Target, the type VI secretion system lipoprotein TssJ from an unclassified Variovorax: MTTVAVSLTAGPDANPDARGRASPLTVRVYALKSPGPFEGADFFSLFEKDQATLGAELVQREEVLLRPGESKKLDFNLPPDAKAIGVMAAFRDLDRARWREVRPVTTGKAQSLDVLLGARQMRIDAK

Starting binder, a 64-residue minibinder: DEDERAEFEIYVDLYEAMKRRFLRRYRRLRGGERREYRREYKRRLRRFLAEAGNPELREYFRRQ

Predicted starting complex, target first:
Amino acid sequence: MTTVAVSLTAGPDANPDARGRASPLTVRVYALKSPGPFEGADFFSLFEKDQATLGAELVQREEVLLRPGESKKLDFNLPPDAKAIGVMAAFRDLDRARWREVRPVTTGKAQSLDVLLGARQMRIDAK
Amino acid sequence: DEDERAEFEIYVDLYEAMKRRFLRRYRRLRGGERREYRREYKRRLRRFLAEAGNPELREYFRRQ
């Protein structure tokens, strides 16, 4: 069993509209057997049909909505074949956004990931 | 309300991004590849509208 605590925090400037006003952001967190299908998929394949796109590699799927400045925590208890956490965010300025990141997971270790979501990018800090 | 309005506007922005990506490639294609790419785009648009699940979004895109 592998435990992973994922903290998701949207900055005060998250997901801005054309006038620079921050807006809510949909974030999905995937526990994966391998990152390949997640890293290779285009945004709309994941957004529209992530289970079909990820196929057998998908172990667990969680989705949250974050308002600017909001934080939420997700806890994963994963089987040993889960090897990565992939995070995607539906940034509205999609063509300029770094909307996807992935981090490896060490089997059998308790781990924490801090996901920070800004205007058009995310960062994952492993602890 | 405000949450529904924000969701609507966000989905519109995502749709416009999908459309821009489609047009950039579509313009460079010819013949059978062009027709197949247009069919793929239409399938994606239908899925996007179904995922949104919002009657206002469906009405908006119907006018496009």

The site on TssJ has a hydrophobic patch of Phe43, Phe44, Phe47 and Leu94, bordered by the charged Asp42, Glu48, Lys49, Arg92 and Asp95, and it extends to Pro24, Leu65 and Arg67. The binder meets it with its first two helices. All structures and binding outcomes here come from computation, and none has been measured. Each candidate is compared with the parent, meaning the best design so far.

Is R21H together with R47Q bad news for predicted binding? Yes, it is, and the starting design remains the parent. In its first helix, Arg21 lies against the target's Leu94 and forms a salt bridge with Asp95. In its second, Arg47 pairs with the target's Glu48, though close to the like-charged Lys49. The candidate cannot be placed reliably on the target. Losing the salt bridges is a plausible cause, but the two effects cannot be separated.

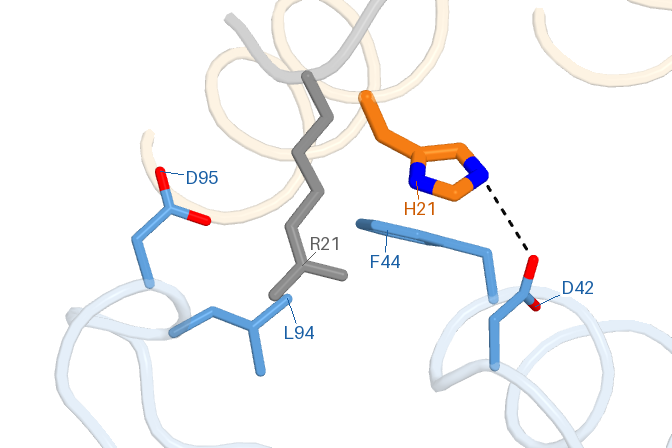
R21H beside the target's Asp42, Phe44, Leu94 and Asp95, with the old side chain gray, the new one orange and target residues blue. Throughout, dashed lines are the polar contacts of just the one model drawn; the description keeps to bonds found in a majority of the models.

For modelled binding, is the candidate with D3L and E51V an upgrade or a downgrade? An upgrade, and it becomes the parent. Asp3, near the start of the first helix, trades a salt bridge with the target's Arg67 for leucine packing against Pro24 and Leu65. In the second helix, Glu51 only grazes the target's Phe47 and Glu48, whereas valine rests on both. Each mutation adds nonpolar contact, and E51V also removes an acid from beside an acid, so either could contribute.

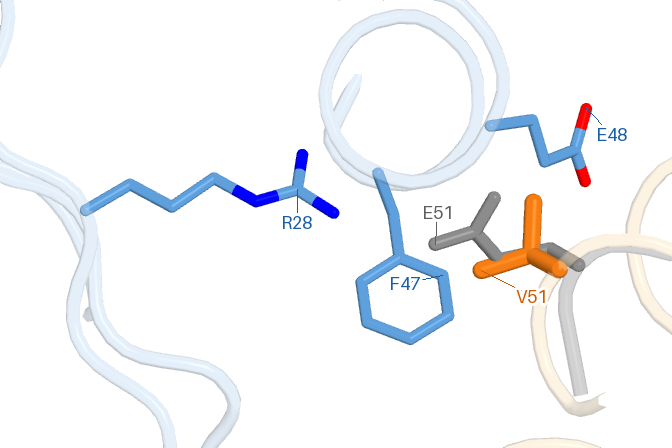
E51V with the target's Arg28, Phe47 and Glu48.

Does L14A help, hurt or leave predicted binding alone? It hurts badly and is dropped. The parent's Leu14, midway along the first helix, sits against the target's Phe43 and Leu94. With alanine there, no dependable binding pose emerges. A methyl group probably cannot fill the space that leucine occupies, and since this is the only mutation, it marks Leu14 as an anchor.

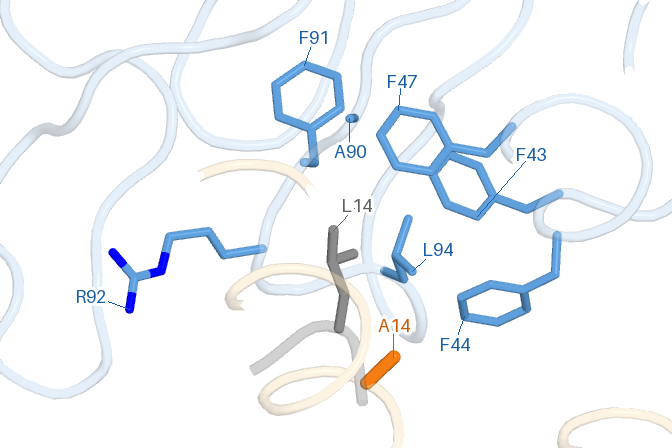
L14A among the target's Phe43, Phe44, Phe47 and Leu94.

Do R20F and R44K together hurt the computed binding? Yes, severely, so the parent stays. Its Arg20, in the first helix, forms a salt bridge with the target's Asp95. Its Arg44, in the second, pairs with Asp42 and Glu48, leans on Phe44 and hydrogen-bonds to Ser45. The candidate has no trustworthy pose. Phenylalanine cannot replace a charge pair, while lysine keeps the charge in a different shape, but neither mutation can be singled out.

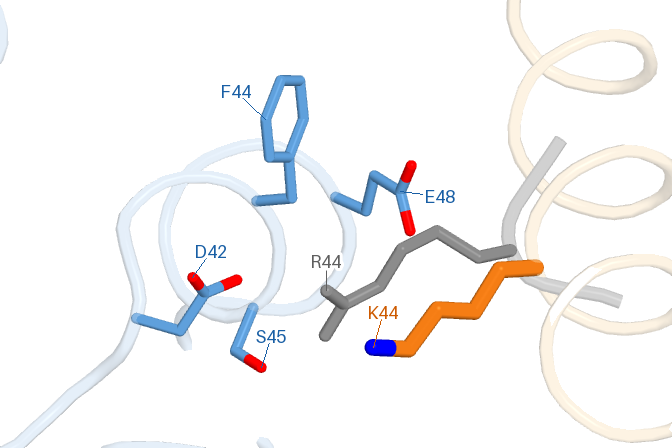
R44K near the target's Asp42, Phe44, Ser45 and Glu48.

Does the R44Q candidate gain or lose predicted affinity against the parent? It gains, and the mutation is kept. The binder's Gln44 gives up arginine's salt bridges and hydrogen bond, and only brushes the target's Asp42, Phe44 and Glu48. Meanwhile the binder's Arg21 picks up a salt bridge with Asp42. The shorter, neutral side chain may free that acid for another partner, so a residue with many contacts is not necessarily the best choice.

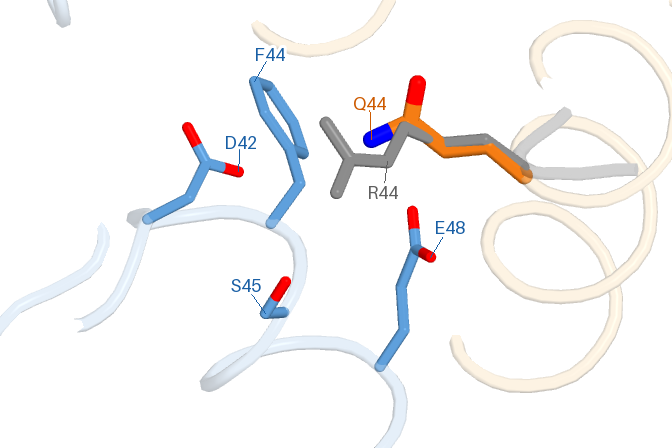
R44Q near the target's Asp42, Phe44, Ser45 and Glu48.

Is the pairing of R21Y with V51N bad news for modelled binding? Yes, and neither is carried forward. The binder's Tyr21 hydrogen-bonds to the target's Asp42 and packs against it and Phe44, but arginine's salt bridges to Asp42 and Asp95 are gone, as is its contact with Leu94. Asn51 loses valine's hold on Phe47 and hardly reaches Glu48. The binder's Arg47 also parts from Glu48, and its Phe48 from Phe44. The new contacts apparently fail to repay these losses.

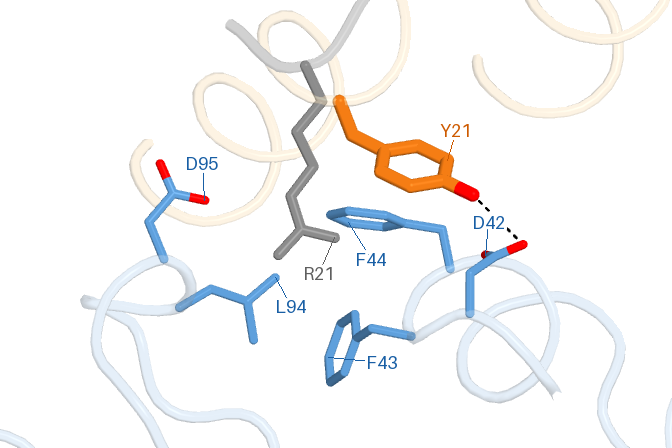
R21Y with the target's Asp42, Phe44, Leu94 and Asp95.

Is Y37H an upgrade or a downgrade for predicted binding? Neither: it is a sideways move, and the parent keeps tyrosine. Position 37, in the binder's second helix, makes no lasting contact with the target as either residue, which likely explains the indifference.

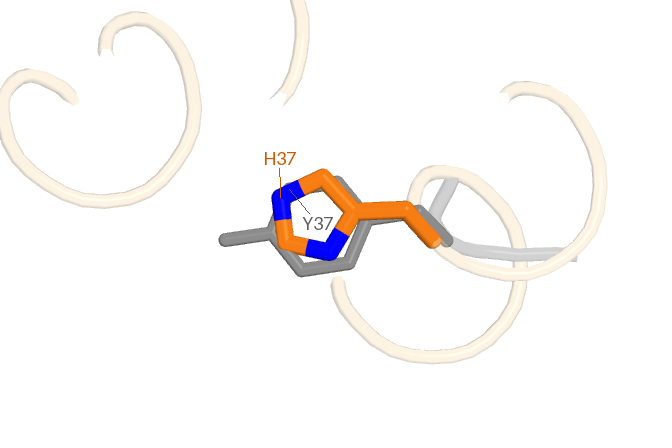
Y37H, with no target residue near enough to draw.

How do R20L and Q44Y rate together in the prediction: helpful, harmful or neutral? Very harmful, and both are discarded. Leucine removes the charge that the binder's Arg20 offers the target's Asp95. Tyrosine puts a bulky ring where Gln44 lightly touches Asp42, Phe44 and Glu48. No reliable pose results, so lost charge pairing and crowding both remain possible reasons.

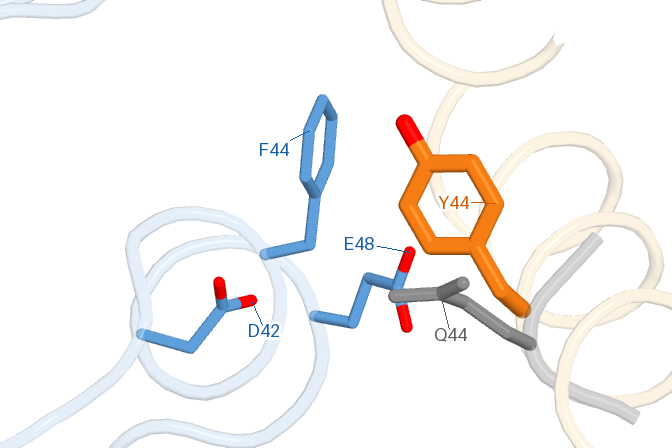
Q44Y laid onto the earlier design's pose, beside the target's Asp42, Phe44 and Glu48.

Does combining L3P with R20K hurt the expected binding? Yes, by a wide margin, and the parent stands. The binder's Lys20 preserves the salt bridge to the target's Asp95, but Pro3 loses leucine's packing on Pro24 and Leu65. The binder's Ala6 also slips off Pro24, and Val51 off Glu48. The contacts point toward proline, which lacks leucine's reach and constrains the backbone, although lysine is not tested alone.

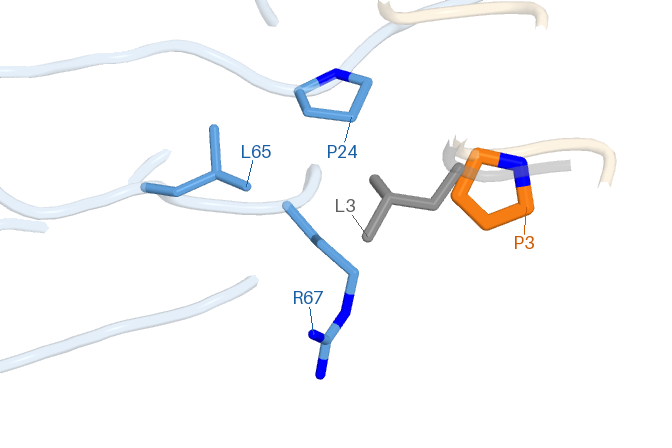
L3P with the target's Pro24, Leu65 and Arg67.

With I10M and R21E, does the binder gain or lose predicted affinity? It loses a great deal, and the candidate is set aside. In the parent's first helix, Ile10 packs against the target's Pro24 and Arg92, while Arg21 bridges Asp42 and Asp95. The candidate has no convincing pose. Glutamate between two acids should be repelled, and flexible methionine may also fit less well than branched isoleucine.

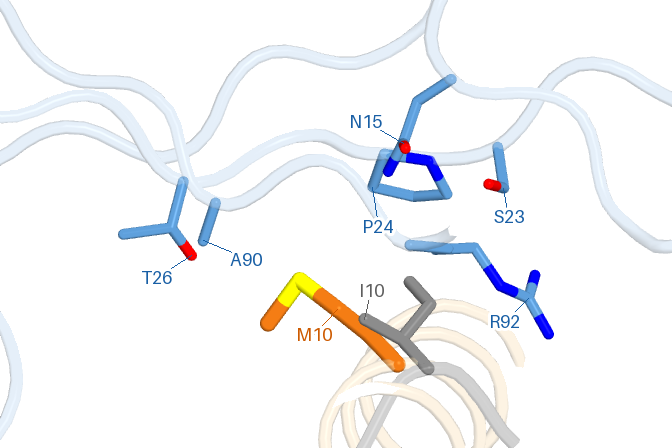
I10M among the target's Ser23, Pro24, Thr26 and Arg92.

Are L14M and F48R bad news for computed binding? Yes, very bad, so the parent is unchanged. Its Leu14 rests on the target's Phe43 and Leu94, and its Phe48, in the second helix, on Phe44, Phe47 and Glu48. Again the candidate cannot be placed with confidence. Arginine brings a charge onto a hydrophobic surface and methionine reshapes an anchor, and either might be responsible.

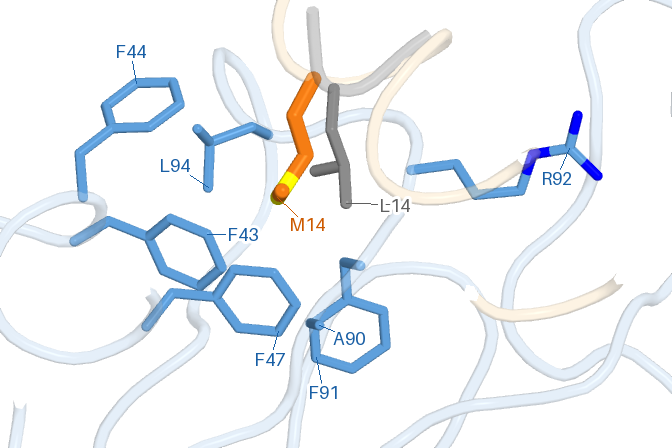
L14M among the target's Phe43, Phe44, Phe47 and Leu94.

For predicted binding, do A6E and E7M make an upgrade or a downgrade? An upgrade, giving a new parent. In the first helix, Glu6 keeps alanine's contact with the target's Pro24 and adds a salt bridge to Arg67, the former partner of Asp3. Met7 reaches the target's Leu65, where glutamate had no stable contact, and the binder's Leu14 now touches Arg92. In effect, the acid moves along by one position to face a base, and a nonpolar side chain meets a leucine. The gain belongs to the pair.

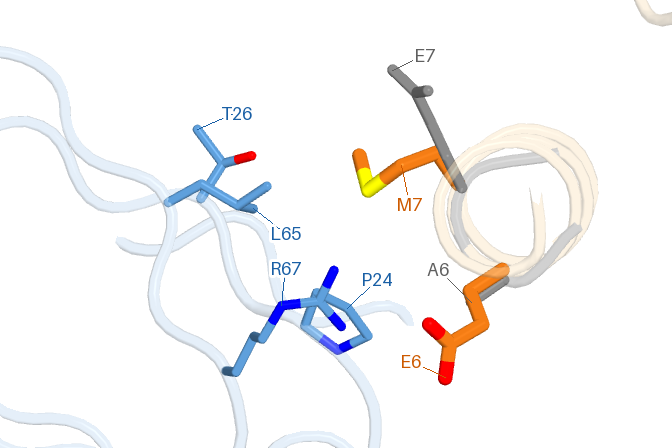
A6E and E7M with the target's Pro24, Thr26, Leu65 and Arg67.

Is F48L helpful, harmful or neutral for modelled binding? Helpful, and it is carried forward. The binder's Leu48 still packs on the target's Phe47, no longer packs on Phe44 or Glu48, and makes a backbone hydrogen bond with Glu48. Elsewhere, the binder's Gln44 settles against Phe44, and Glu9 gains a backbone hydrogen bond with Arg92 as Leu14 leaves that residue. A smaller hydrophobic side chain may let the helices seat more comfortably.

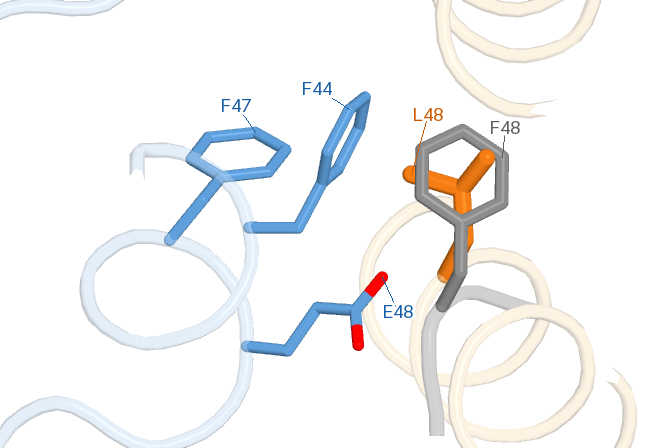
F48L with the target's Phe44, Phe47 and Glu48.

Does E16K hurt predicted binding? No, binding is essentially unchanged, and the parent keeps glutamate. Position 16 lies in the binder's first helix, but neither side chain holds a contact with the target, which is probably why even a charge reversal matters little.

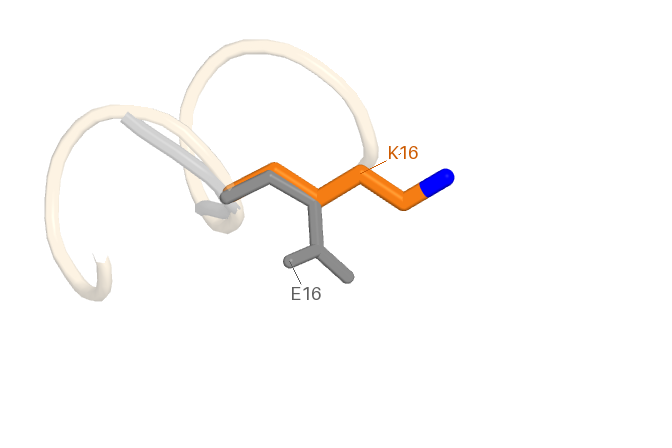
E16K, with no target residue within drawing range.

Does the candidate with A17T and F61V gain or lose computed affinity? It gains, and becomes the parent. Thr17, in the first helix, packs on the target's Leu94 as alanine does, while the binder's Arg21 loses its contact there. Position 61, in the third helix, has no steady contact with the target before or after. Threonine might cover Leu94 more fully, but the contacts do not really explain the gain or assign it to either mutation.

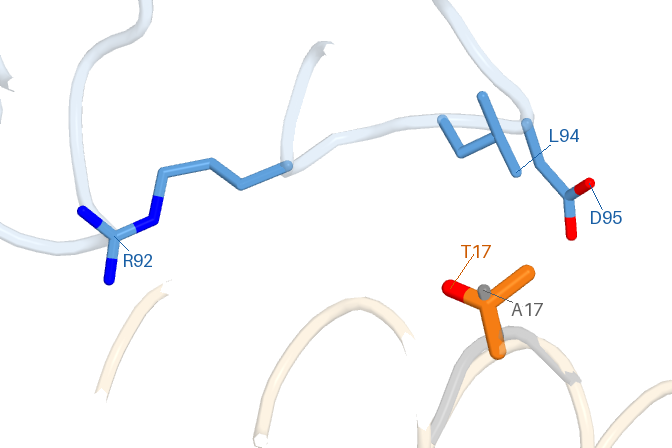
A17T near the target's Arg92, Leu94 and Asp95.

Is R47A bad news for predicted binding? No, neither good nor bad, and arginine stays. The binder's Ala47 still touches the target's Glu48 but loses the salt bridge and the packing on Lys49. It also removes a positive charge from beside that lysine, so attraction and repulsion may roughly cancel.

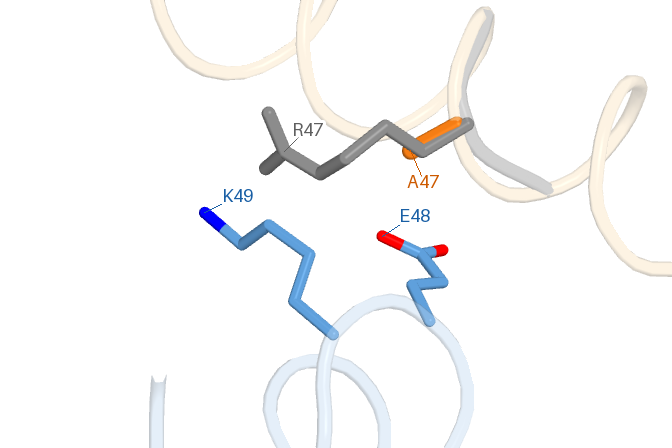
R47A with the target's Glu48 and Lys49.

The best design overall carries D3L, A6E, E7M, A17T, R44Q, F48L, E51V and F61V. It is predicted to bind far better than the starting design, with a confidently modelled interface.

Its sequence: DELEREMFEIYVDLYETMKRRFLRRYRRLRGGERREYRREYKRQLRRLLAVAGNPELREYVRRQ

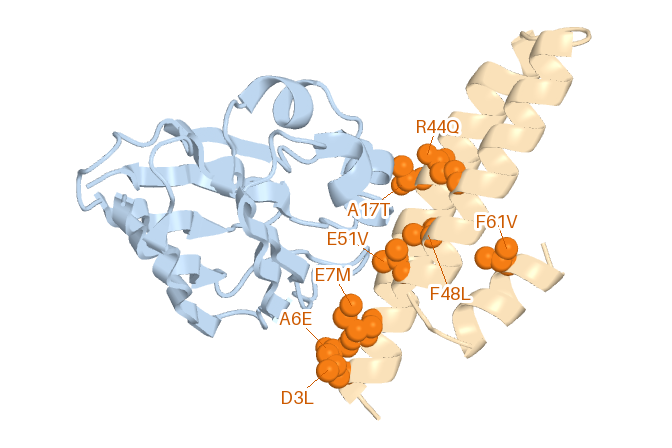
The final complex, with the target pale blue, the binder pale orange and side chains that differ from the start as orange spheres.

The predictions favor a binder that covers the target's hydrophobic patch with well-fitted nonpolar side chains. Leu14 against Phe43 and Leu94 is the clearest requirement. Tyr11, Leu48 and Val51 cover Phe47, Met18 covers Phe44, and Thr17 meets Leu94. Toward the other end of the site, the favored design sets Leu3, Met7 and Ile10 against the surface around Pro24 and Leu65.

Around this packing, the predictions favor complementary charges: the binder's Glu6 facing Arg67, Asp13 facing Arg92, and Arg21 facing Asp95. Arg20 is also worth keeping, since every candidate replacing it or Arg21 fares worse, although always with a second mutation present. Glutamine is preferred to arginine at binder position 44, and leucine to phenylalanine at 48, while 16, 37 and 47 tolerate the mutations tried. Above all, avoid shrinking Leu14 to alanine. On the less certain evidence of paired mutations, also avoid proline at 3, an acid at 21, a bulky ring at 44, a charge at 48 and a polar side chain at 51.